# A nanobody against a Nocardioides flavodoxin-like protein

A histidine on one of the target's strands marked the centre of this site, with two of the nanobody's loops resting against it. The target was a flavodoxin-like domain-containing protein from Nocardioides, possibly a single domain of it. Every structure and outcome here reflects a computer's prediction of the interface, and none was measured in a laboratory.

Target sequence: MSRAAPSALVVYESLFDNTAQVARAIVRGLHRAGFEAHSVPVTSIASTGPVDVDLLLLGAPTHAFSLSRPSSRADAVRHGAAPERAGTGAREWIRTIGPERFGTSRVAVFDTRAARVHRLPIAAGVTAARLLRRRGFHLLRNPVAFLVEGTRGPLVEGEEDRAERWGRMIGAACLDELDHAA

Starting nanobody: QVQLVESGGGLVQAGGSLRLSCAVSGRISSNRPMGWFRQAPGKEREFVATIVWSIGLTLYADSVKGRFTISRDTAKNMVFLQMNSLKIEDTALYYCAVAKEGSDVSIDSSDDYDYWGQGTQVTVSS

Structure prediction before any mutation:
């Protein structure tokens, strides 16, 4: 029996399309690393049982140095974000996952943040990583940030290419761990 | 060549149920997303549900979560949409679709699907 291609799922929260754009680029990089990979907004996921992927990536925009909350998503809607993207976020979604949903998956996180504050130590990715570790997940690498011009974008020049390269790298890291675990 | 034929549409009372079927001719791998989209008169085509059977992933538009269930029978080469608790707002032409092969497919966007059926009409009456 031949082995199926390794699989990845990029789950993202995106109010102004910047994080979604990064997620799509990451998927391109994962495909170049040999993965069957898909990106999905967190608002579209329904629980129907275990989701069996080798690699789970979580991406979210930074809101006041952390993951979004209902109030910050409501504010985004007041400033033009689509209401259907604001019903839930990465913080809420992390609470719904654990060994029964993604228990065998390796994980990694990324965030989007404004270029002017990119070096601050507290961001959505750091918060997501902490929450995922509390849920028992092992992160492959430290969180990575991708830069946005202002609140609504666009992505800083070069960040889409960097996201694709990161996707390829994180896929390779996952494959290395899968080989050593076998 | 892949062709898709939807069936199961019709007239139903609000609160009722319908089951849509999509017969797939040709061969597609179980890792290609397949989905249902709908278009009401005067509106753009919108995402309803998608399944990636190979990994057990199902996705739903927020407006149909808890009421609709997508499933796939790869042995019979069919995709289904079970629609319960139907509302007048669900009235639309429902399309079955197969996502593009490729590295940057957004499985909840109609722009990333390359095979489409002709559609089956669902009309929900009060």
């Amino acid at each position: 029996m031949s082995r199926a291609a390794p699989s990845a799922l990029v789950v993202y929260e995106s109010l102004f399309d910047n994080t979604a754009q990064v997620a799509r680029a990451i998927v391109r990089g994962l495909h170049r690393a040999g993965f069957e990979a898909h990106s999905v907004p967190v608002t579209s996921i329904a629980s129907t049982g275990p989701v069996d992927v080798d690699l789970l990536l979580l991406g979210a925009p930074t809101h006041a140095f952390s993951l979004s909350r209902p109030s910050s998503r409501a504010d985004a809607v007041r400033h033009g974000a689509a209401p259907e993207r604001a019903g839930t976020g990465a913080r809420e979604w992390i609470r719904t996952i654990g060994p029964e949903r993604f228990g065998t998956s390796r994980v990694a996180v990324f965030d989007t943040r404004a270029a002017r504050v990119h070096r601050l130590p507290i961001a959505a990715g750091v918060t997501a990583a902490r929450l995922l570790r509390r849920r028992g997940f092992h992160l492959l690498r430290n969180p990575v940030a991708f830069l946005v011009e202002g609140t609504r974008g666009p992505l800083v020049e070069g960040e889409e290419d960097r996201a694709e390269r990161w996707g390829r790298m994180i896929g390779a890291a996952c494959l290395d761990e899968l080989d050593h675990a076998a | 060549q892949v062709q898709l034929v939807e069936s199961g549409g019709g007239l139903v009372q609000a609160g009722g149920s319908l089951r849509l079927s999509c017969a797939v001719s040709g061969r597609i791998s179980s890792n290609r997303p397949m989905g249902w989209f709908r278009q009401a008169p005067g509106k753009e085509r919108e995402f309803v549900a998608t399944i990636v059977w190979s990994i057990g992933l199902t996705l739903y538009a927020d407006s149909v979560k808890g009421r609709f269930t997508i499933s796939r029978d790869t042995a019979k080469n069919m995709v289904f949409l079970q629609m319960n608790s139907l509302k007048i707002e669900d009235t639309a032409l429902y399309y079955c679709a197969v996502a593009k092969e490729g590295s940057d497919v957004s499985i909840d966007s109609s722009d990333d699907y390359d095979y489409w059926g002709q559609g089956t009409q669902v009309t929900v009456s009060s």

Residues are numbered sequentially along each chain, without an antibody scheme. The histidine was target His38, met by binder Pro33 and Val52. CDR2 lay along the target's Leu9, Val40, Ile45 and Val51, while CDR3 reached the helix bearing target Arg28 and His31. Each mutant was built on and compared with the reference, the best design up to that point.

## Leu59Glu

The sequence containing Leu59Glu was predicted to bind the target more loosely. Leu59, in CDR2, had rested against target Val40, Ser44 and Ile45, and the glutamate mutant could not be placed reliably. A carboxylate probably paid too much for shedding water on this largely nonpolar patch.

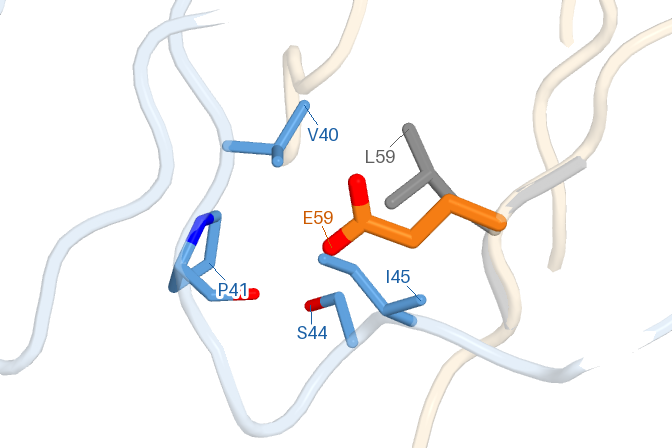
Leu59Glu laid onto the earlier pose beside target Val40, Ser44 and Ile45, with the old side chain gray, the new one orange and target residues blue. In every panel, a dashed line is a polar contact in that particular model; the discussion ignores those that don't recur across predictions.

## Gly56Tyr/Leu57Asp

The short version for Gly56Tyr/Leu57Asp was likely worse binding. In CDR2, Gly56 had only grazed target Pro50, whereas Leu57 lay against target Leu9 and Val51. The mutant's placement was uncertain. A charge among those hydrocarbon side chains was a plausible cause, though the tyrosine may have contributed.

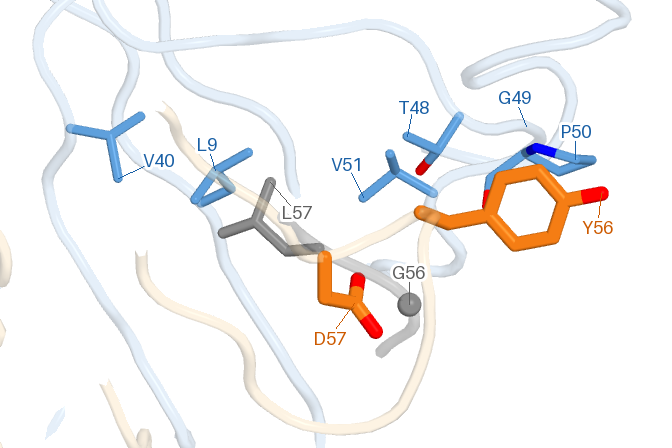
Gly56Tyr/Leu57Asp laid onto the earlier pose near target Leu9, Val40, Pro50 and Val51.

## Ser54Thr

Carrying Ser54Thr, the binder was predicted to be about as strong as the reference. Ser54 in CDR2 had hydrogen-bonded to target Glu36. Threonine made no lasting contact, while binder Leu57 gained one with target Ile45. The hydrogen bond was apparently dispensable or compensated, and the starting design remained the reference.

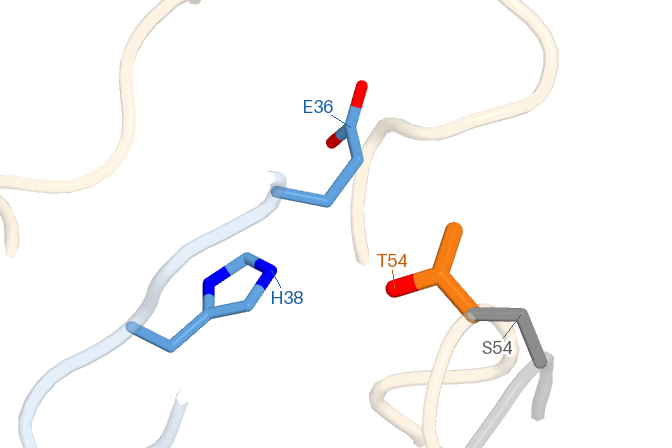
Ser54Thr beside target Glu36 and His38.

## Leu57Val/Ser103Phe

With Leu57Val/Ser103Phe in place, the binder appeared to underperform the reference. Leu57 had reached target Leu9 and Val51, and Ser103 in CDR3 had sat against target Arg28 and His31, its backbone hydrogen-bonding to the histidine. No dependable pose emerged for the mutant. Valine may have been too short, or phenylalanine too bulky beside the helix.

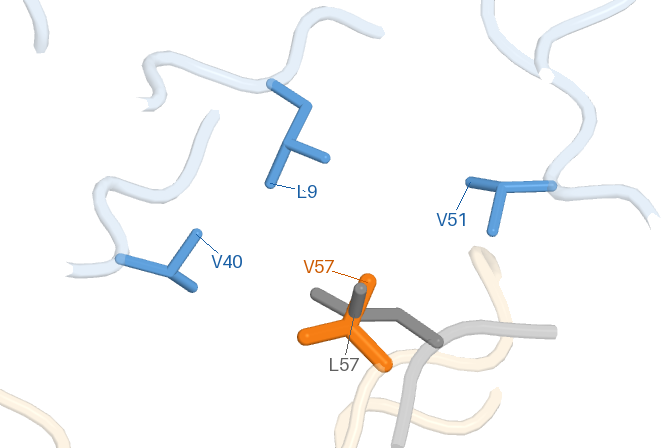
Leu57Val with target Leu9, Val40 and Val51.

## Ile55Asn/Leu57Tyr

The Ile55Asn/Leu57Tyr mutant showed a loss in predicted affinity. Ile55 in CDR2 had paired its backbone with that of target Asp52 and laid its side chain on target Val53, next to Leu57's nonpolar contacts. The mutant had no trustworthy placement. Both changes brought polar groups to a hydrophobic surface, and their effects could not be separated here.

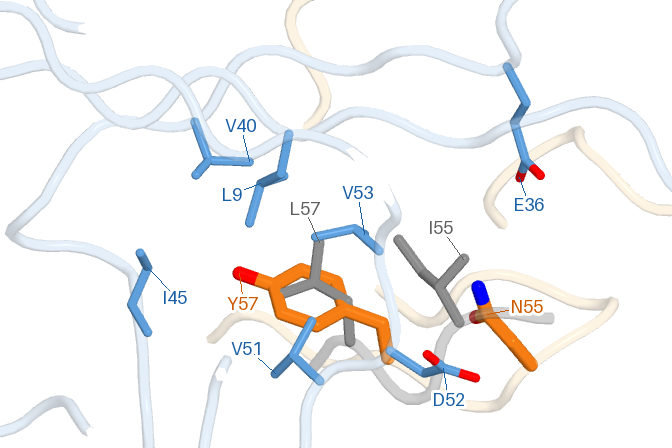
Ile55Asn/Leu57Tyr laid onto the earlier pose near target Leu9, Val51, Asp52 and Val53.

## Asp104Gly

The sequence containing Asp104Gly was predicted to bind more tightly, and it became the reference. Asp104 in CDR3 had leaned on target Arg28 without forming a salt bridge. Glycine only brushed target Val27, His31, Ala37 and Ser39. In CDR2, Thr58 gained a backbone hydrogen bond with the backbone of target Ala46, while Ile55 lost its bond to target Asp52. Glycine's freedom may have let the binder settle differently, but the contacts did not clearly explain the gain.

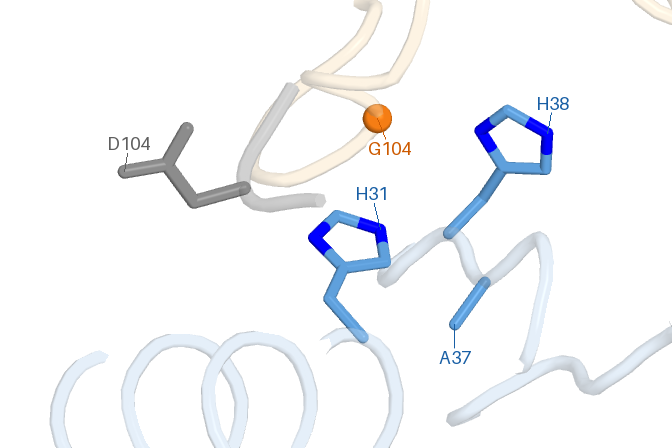
Asp104Gly near target His31, Ala37 and His38, with the old binder laid onto the new pose.

## Val52His/Gly104Tyr

The short version for Val52His/Gly104Tyr was likely much worse binding. Val52 in CDR2 had been in light contact with target His38, and Gly104 had skimmed the neighbouring strand and helix. The mutant could not be positioned with confidence. Either ring might have crowded the interface in this background, so neither could be blamed alone.

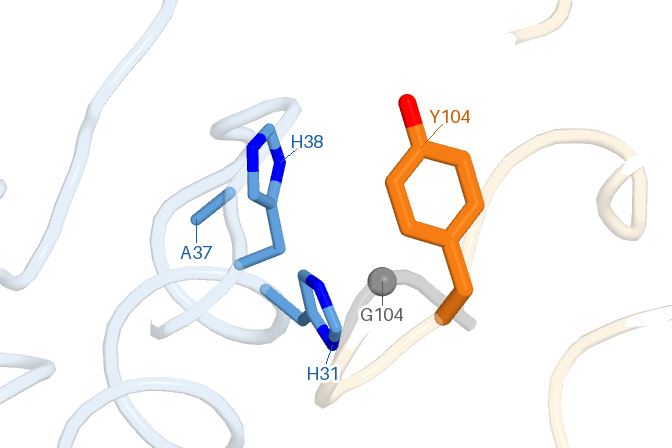
Gly104Tyr beside target His31, Ala37 and His38.

## Leu59Asp/Ile107Phe

Carrying Leu59Asp/Ile107Phe, the binder was probably far weaker than the reference. Leu59 and the CDR3 residue Ile107 had both contacted target Val40, with the leucine also covering target Ser44 and Ile45. No reliable arrangement was found for the mutant. The result echoed Leu59Glu, again suggesting that an acid did not suit this patch, and left the phenylalanine's effect unknown.

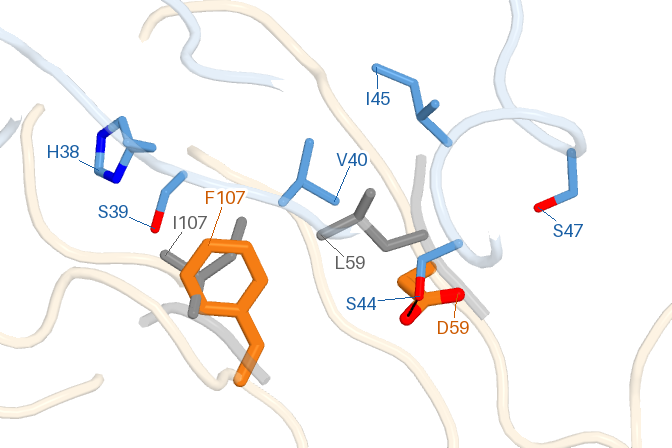
Leu59Asp/Ile107Phe around target Ser39, Val40, Ser44 and Ile45.

## Ile55Thr/Ser103Asn

With Ile55Thr/Ser103Asn in place, the binder was predicted to fall far short of the reference. Ile55 had covered target Val53, and the backbone of Ser103 had bonded to target His31. The mutant's pose was too uncertain to read. Threonine offered less nonpolar surface and asparagine needed more room than serine, and either could have been responsible.

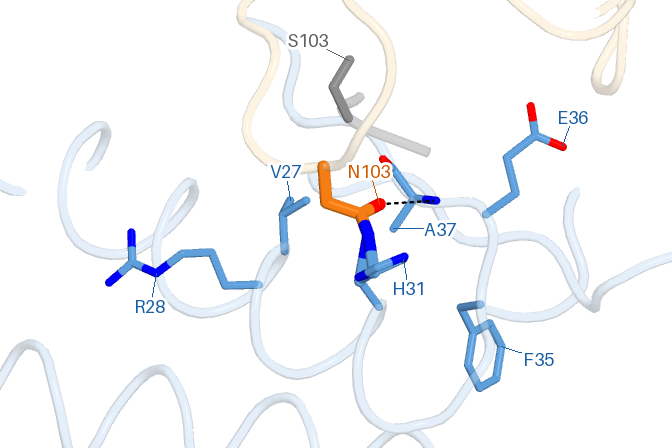
Ser103Asn among target Val27, Arg28, His31 and Ala37.

## Leu57Tyr

The Leu57Tyr mutant showed a large loss in computed affinity. Leucine had nestled against target Leu9 and Val51, but with tyrosine the binder found no convincing position. This change stood alone, so it directly implicated position 57. Together with the earlier aspartate and valine mutants, it suggested a spot that needed leucine's size and shape as well as its hydrophobicity.

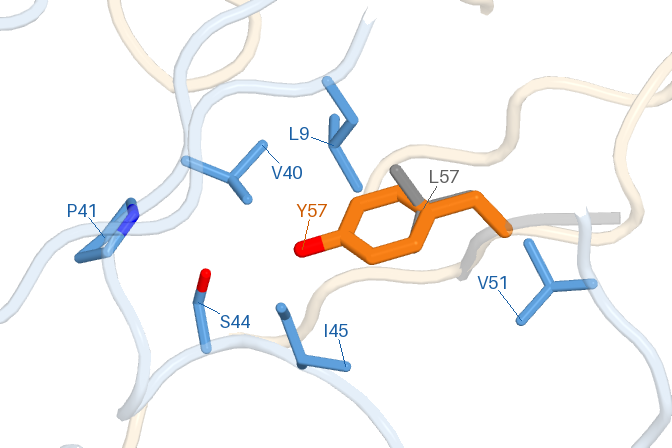
Leu57Tyr laid onto the earlier pose among target Leu9, Val40, Ile45 and Val51.

## Gly56Arg/Gly102Asn

The sequence containing Gly56Arg/Gly102Asn bound more tightly in the prediction, and both changes were carried forward. Gly56 had merely skirted target Pro50 and Val51, whereas arginine formed a salt bridge with target Asp52. Binder Ile55 also recovered its backbone bond to that aspartate and settled against it. Position 102 in CDR3 touched target His31 only lightly, both before and after. The new charge pair was the likelier source of the gain, although it was never tested alone.

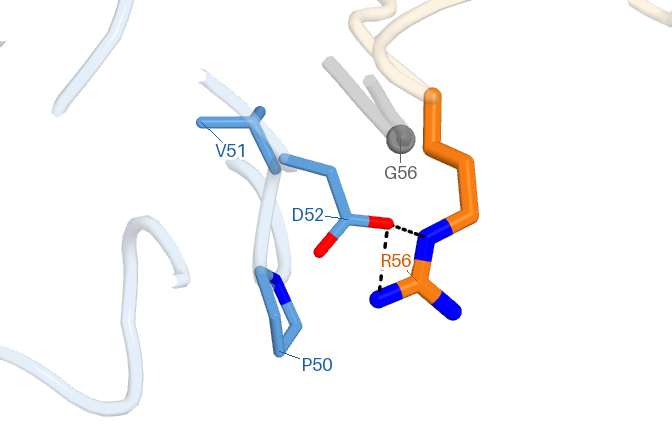
Gly56Arg with target Pro50, Val51 and Asp52.

## Val105Gly

The short version for Val105Gly was likely better binding, and it became the reference. Val105 in CDR3 had made only glancing contact with target Arg24. Glycine hydrogen-bonded through its backbone to target Ser39, and binder Ile107 paired with the backbone of the same serine. Binder Asp108 gained a hydrogen bond to target Ser44, and the backbone of binder Asn31 gained one to target His38. Removing a branched side chain probably let CDR3 lie closer along the strand.

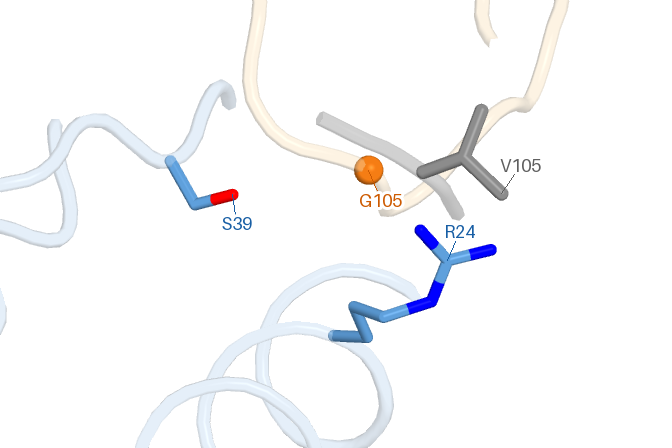
Val105Gly near target Arg24 and Ser39.

## Asn31Thr

Carrying Asn31Thr, the binder was predicted to be about equal to the reference, which was retained. Both residues at this CDR1 position lay against target Glu36 and hydrogen-bonded through the backbone to target His38. A main-chain bond needs no particular side chain, which probably explained the tolerance.

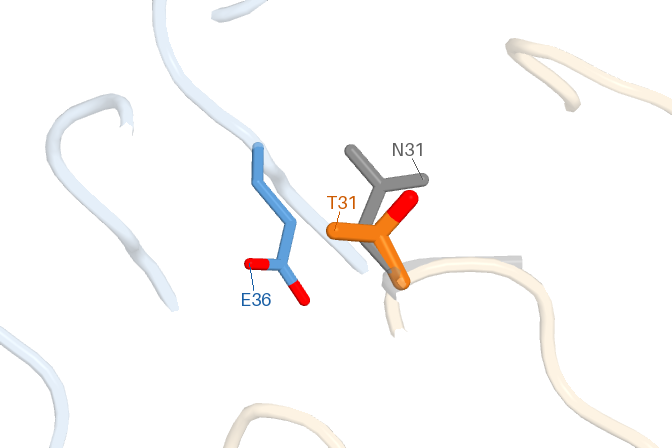
Asn31Thr beside target Glu36.

## Gly104Asp/Asp111Glu

With Gly104Asp/Asp111Glu in place, the binder was predicted to outbind the reference, and both changes were kept. Gly104 had by then acquired a backbone bond to target Ser39. The restored aspartate instead lay against target Arg24, Val27 and Arg28, forming a salt bridge with Arg28. Position 111 in CDR3 had no persistent target contact as either acid. Elsewhere, binder Arg56 met target Pro50, while binder Thr58 and Tyr60 engaged target Ala46.

Removing this same aspartate had earlier been favorable. The intervening changes, perhaps especially Gly105, may have presented it better to the helix, though a contribution from Glu111 could not be excluded.

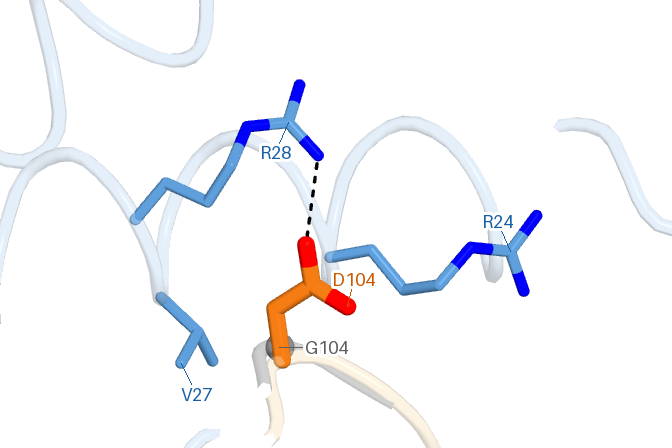
Gly104Asp against target Arg24, Val27 and Arg28.

## Asp104Tyr

The Asp104Tyr mutant showed essentially no change in predicted affinity and was not carried forward. Tyrosine gave up the salt bridge but kept contact with target Arg24, Val27 and Arg28. Aromatic rings can lie well against arginine, so covering this helix face may have mattered as much as pairing charges. The earlier loss with Val52His/Gly104Tyr therefore probably reflected the histidine or the different loop background.

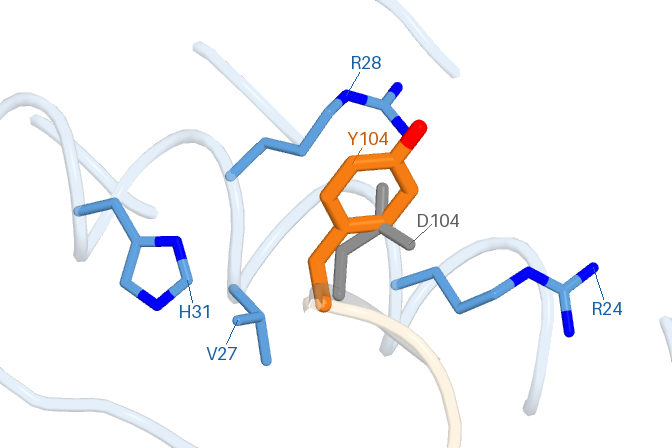
Asp104Tyr with target Arg24, Val27, Arg28 and His31.

## The final design

The best design differed from the start by Gly56Arg/Gly102Asn/Val105Gly/Asp111Glu, with position 104 back at aspartate. It was predicted to bind far better than the starting nanobody, and its interface was modelled with confidence.

Final nanobody: QVQLVESGGGLVQAGGSLRLSCAVSGRISSNRPMGWFRQAPGKEREFVATIVWSIRLTLYADSVKGRFTISRDTAKNMVFLQMNSLKIEDTALYYCAVAKENSDGSIDSSEDYDYWGQGTQVTVSS

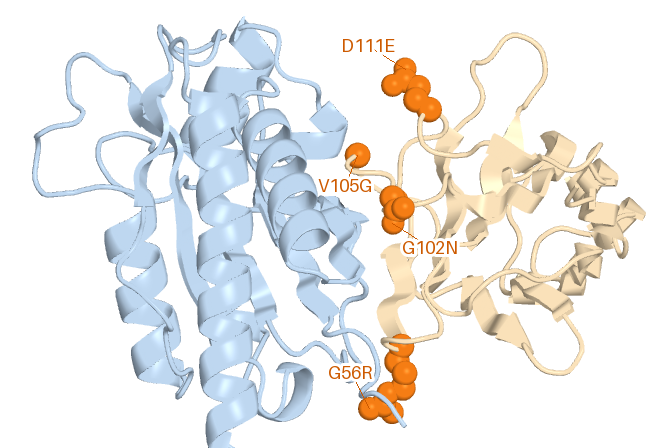
The final complex, with the target pale blue, the binder pale orange and side chains differing from the start as orange spheres.

## What this target wanted

The predictions favored an aliphatic core, with binder Leu57 on target Leu9, Ile45 and Val51, and binder Leu59 on target Val40, Ser44 and Ile45. Tyrosine at 57 and glutamate at 59 were each unfavorable alone. Binder Val52, Ile55, Ser103 and Ile107 seemed safest left as they were, although they were changed only in pairs.

Around that core, the favored design made backbone hydrogen bonds from binder Ile55, Thr58, Tyr60 and Ile107 to target Asp52, Ala46, Ser44 and Ser39, respectively. Glycine at binder position 105 appeared to allow the close approach to Ser39. Charges were complementary, with binder Arg56 facing target Asp52 and binder Asp108 facing target Arg85. With Gly105 present, binder position 104 accepted aspartate or tyrosine against the arginine-bearing helix, and threonine was tolerated at binder positions 31 and 54. Overall, the predictions favored keeping both leucines, keeping acids off the nonpolar patch and leaving CDR3 free to follow the target's strand.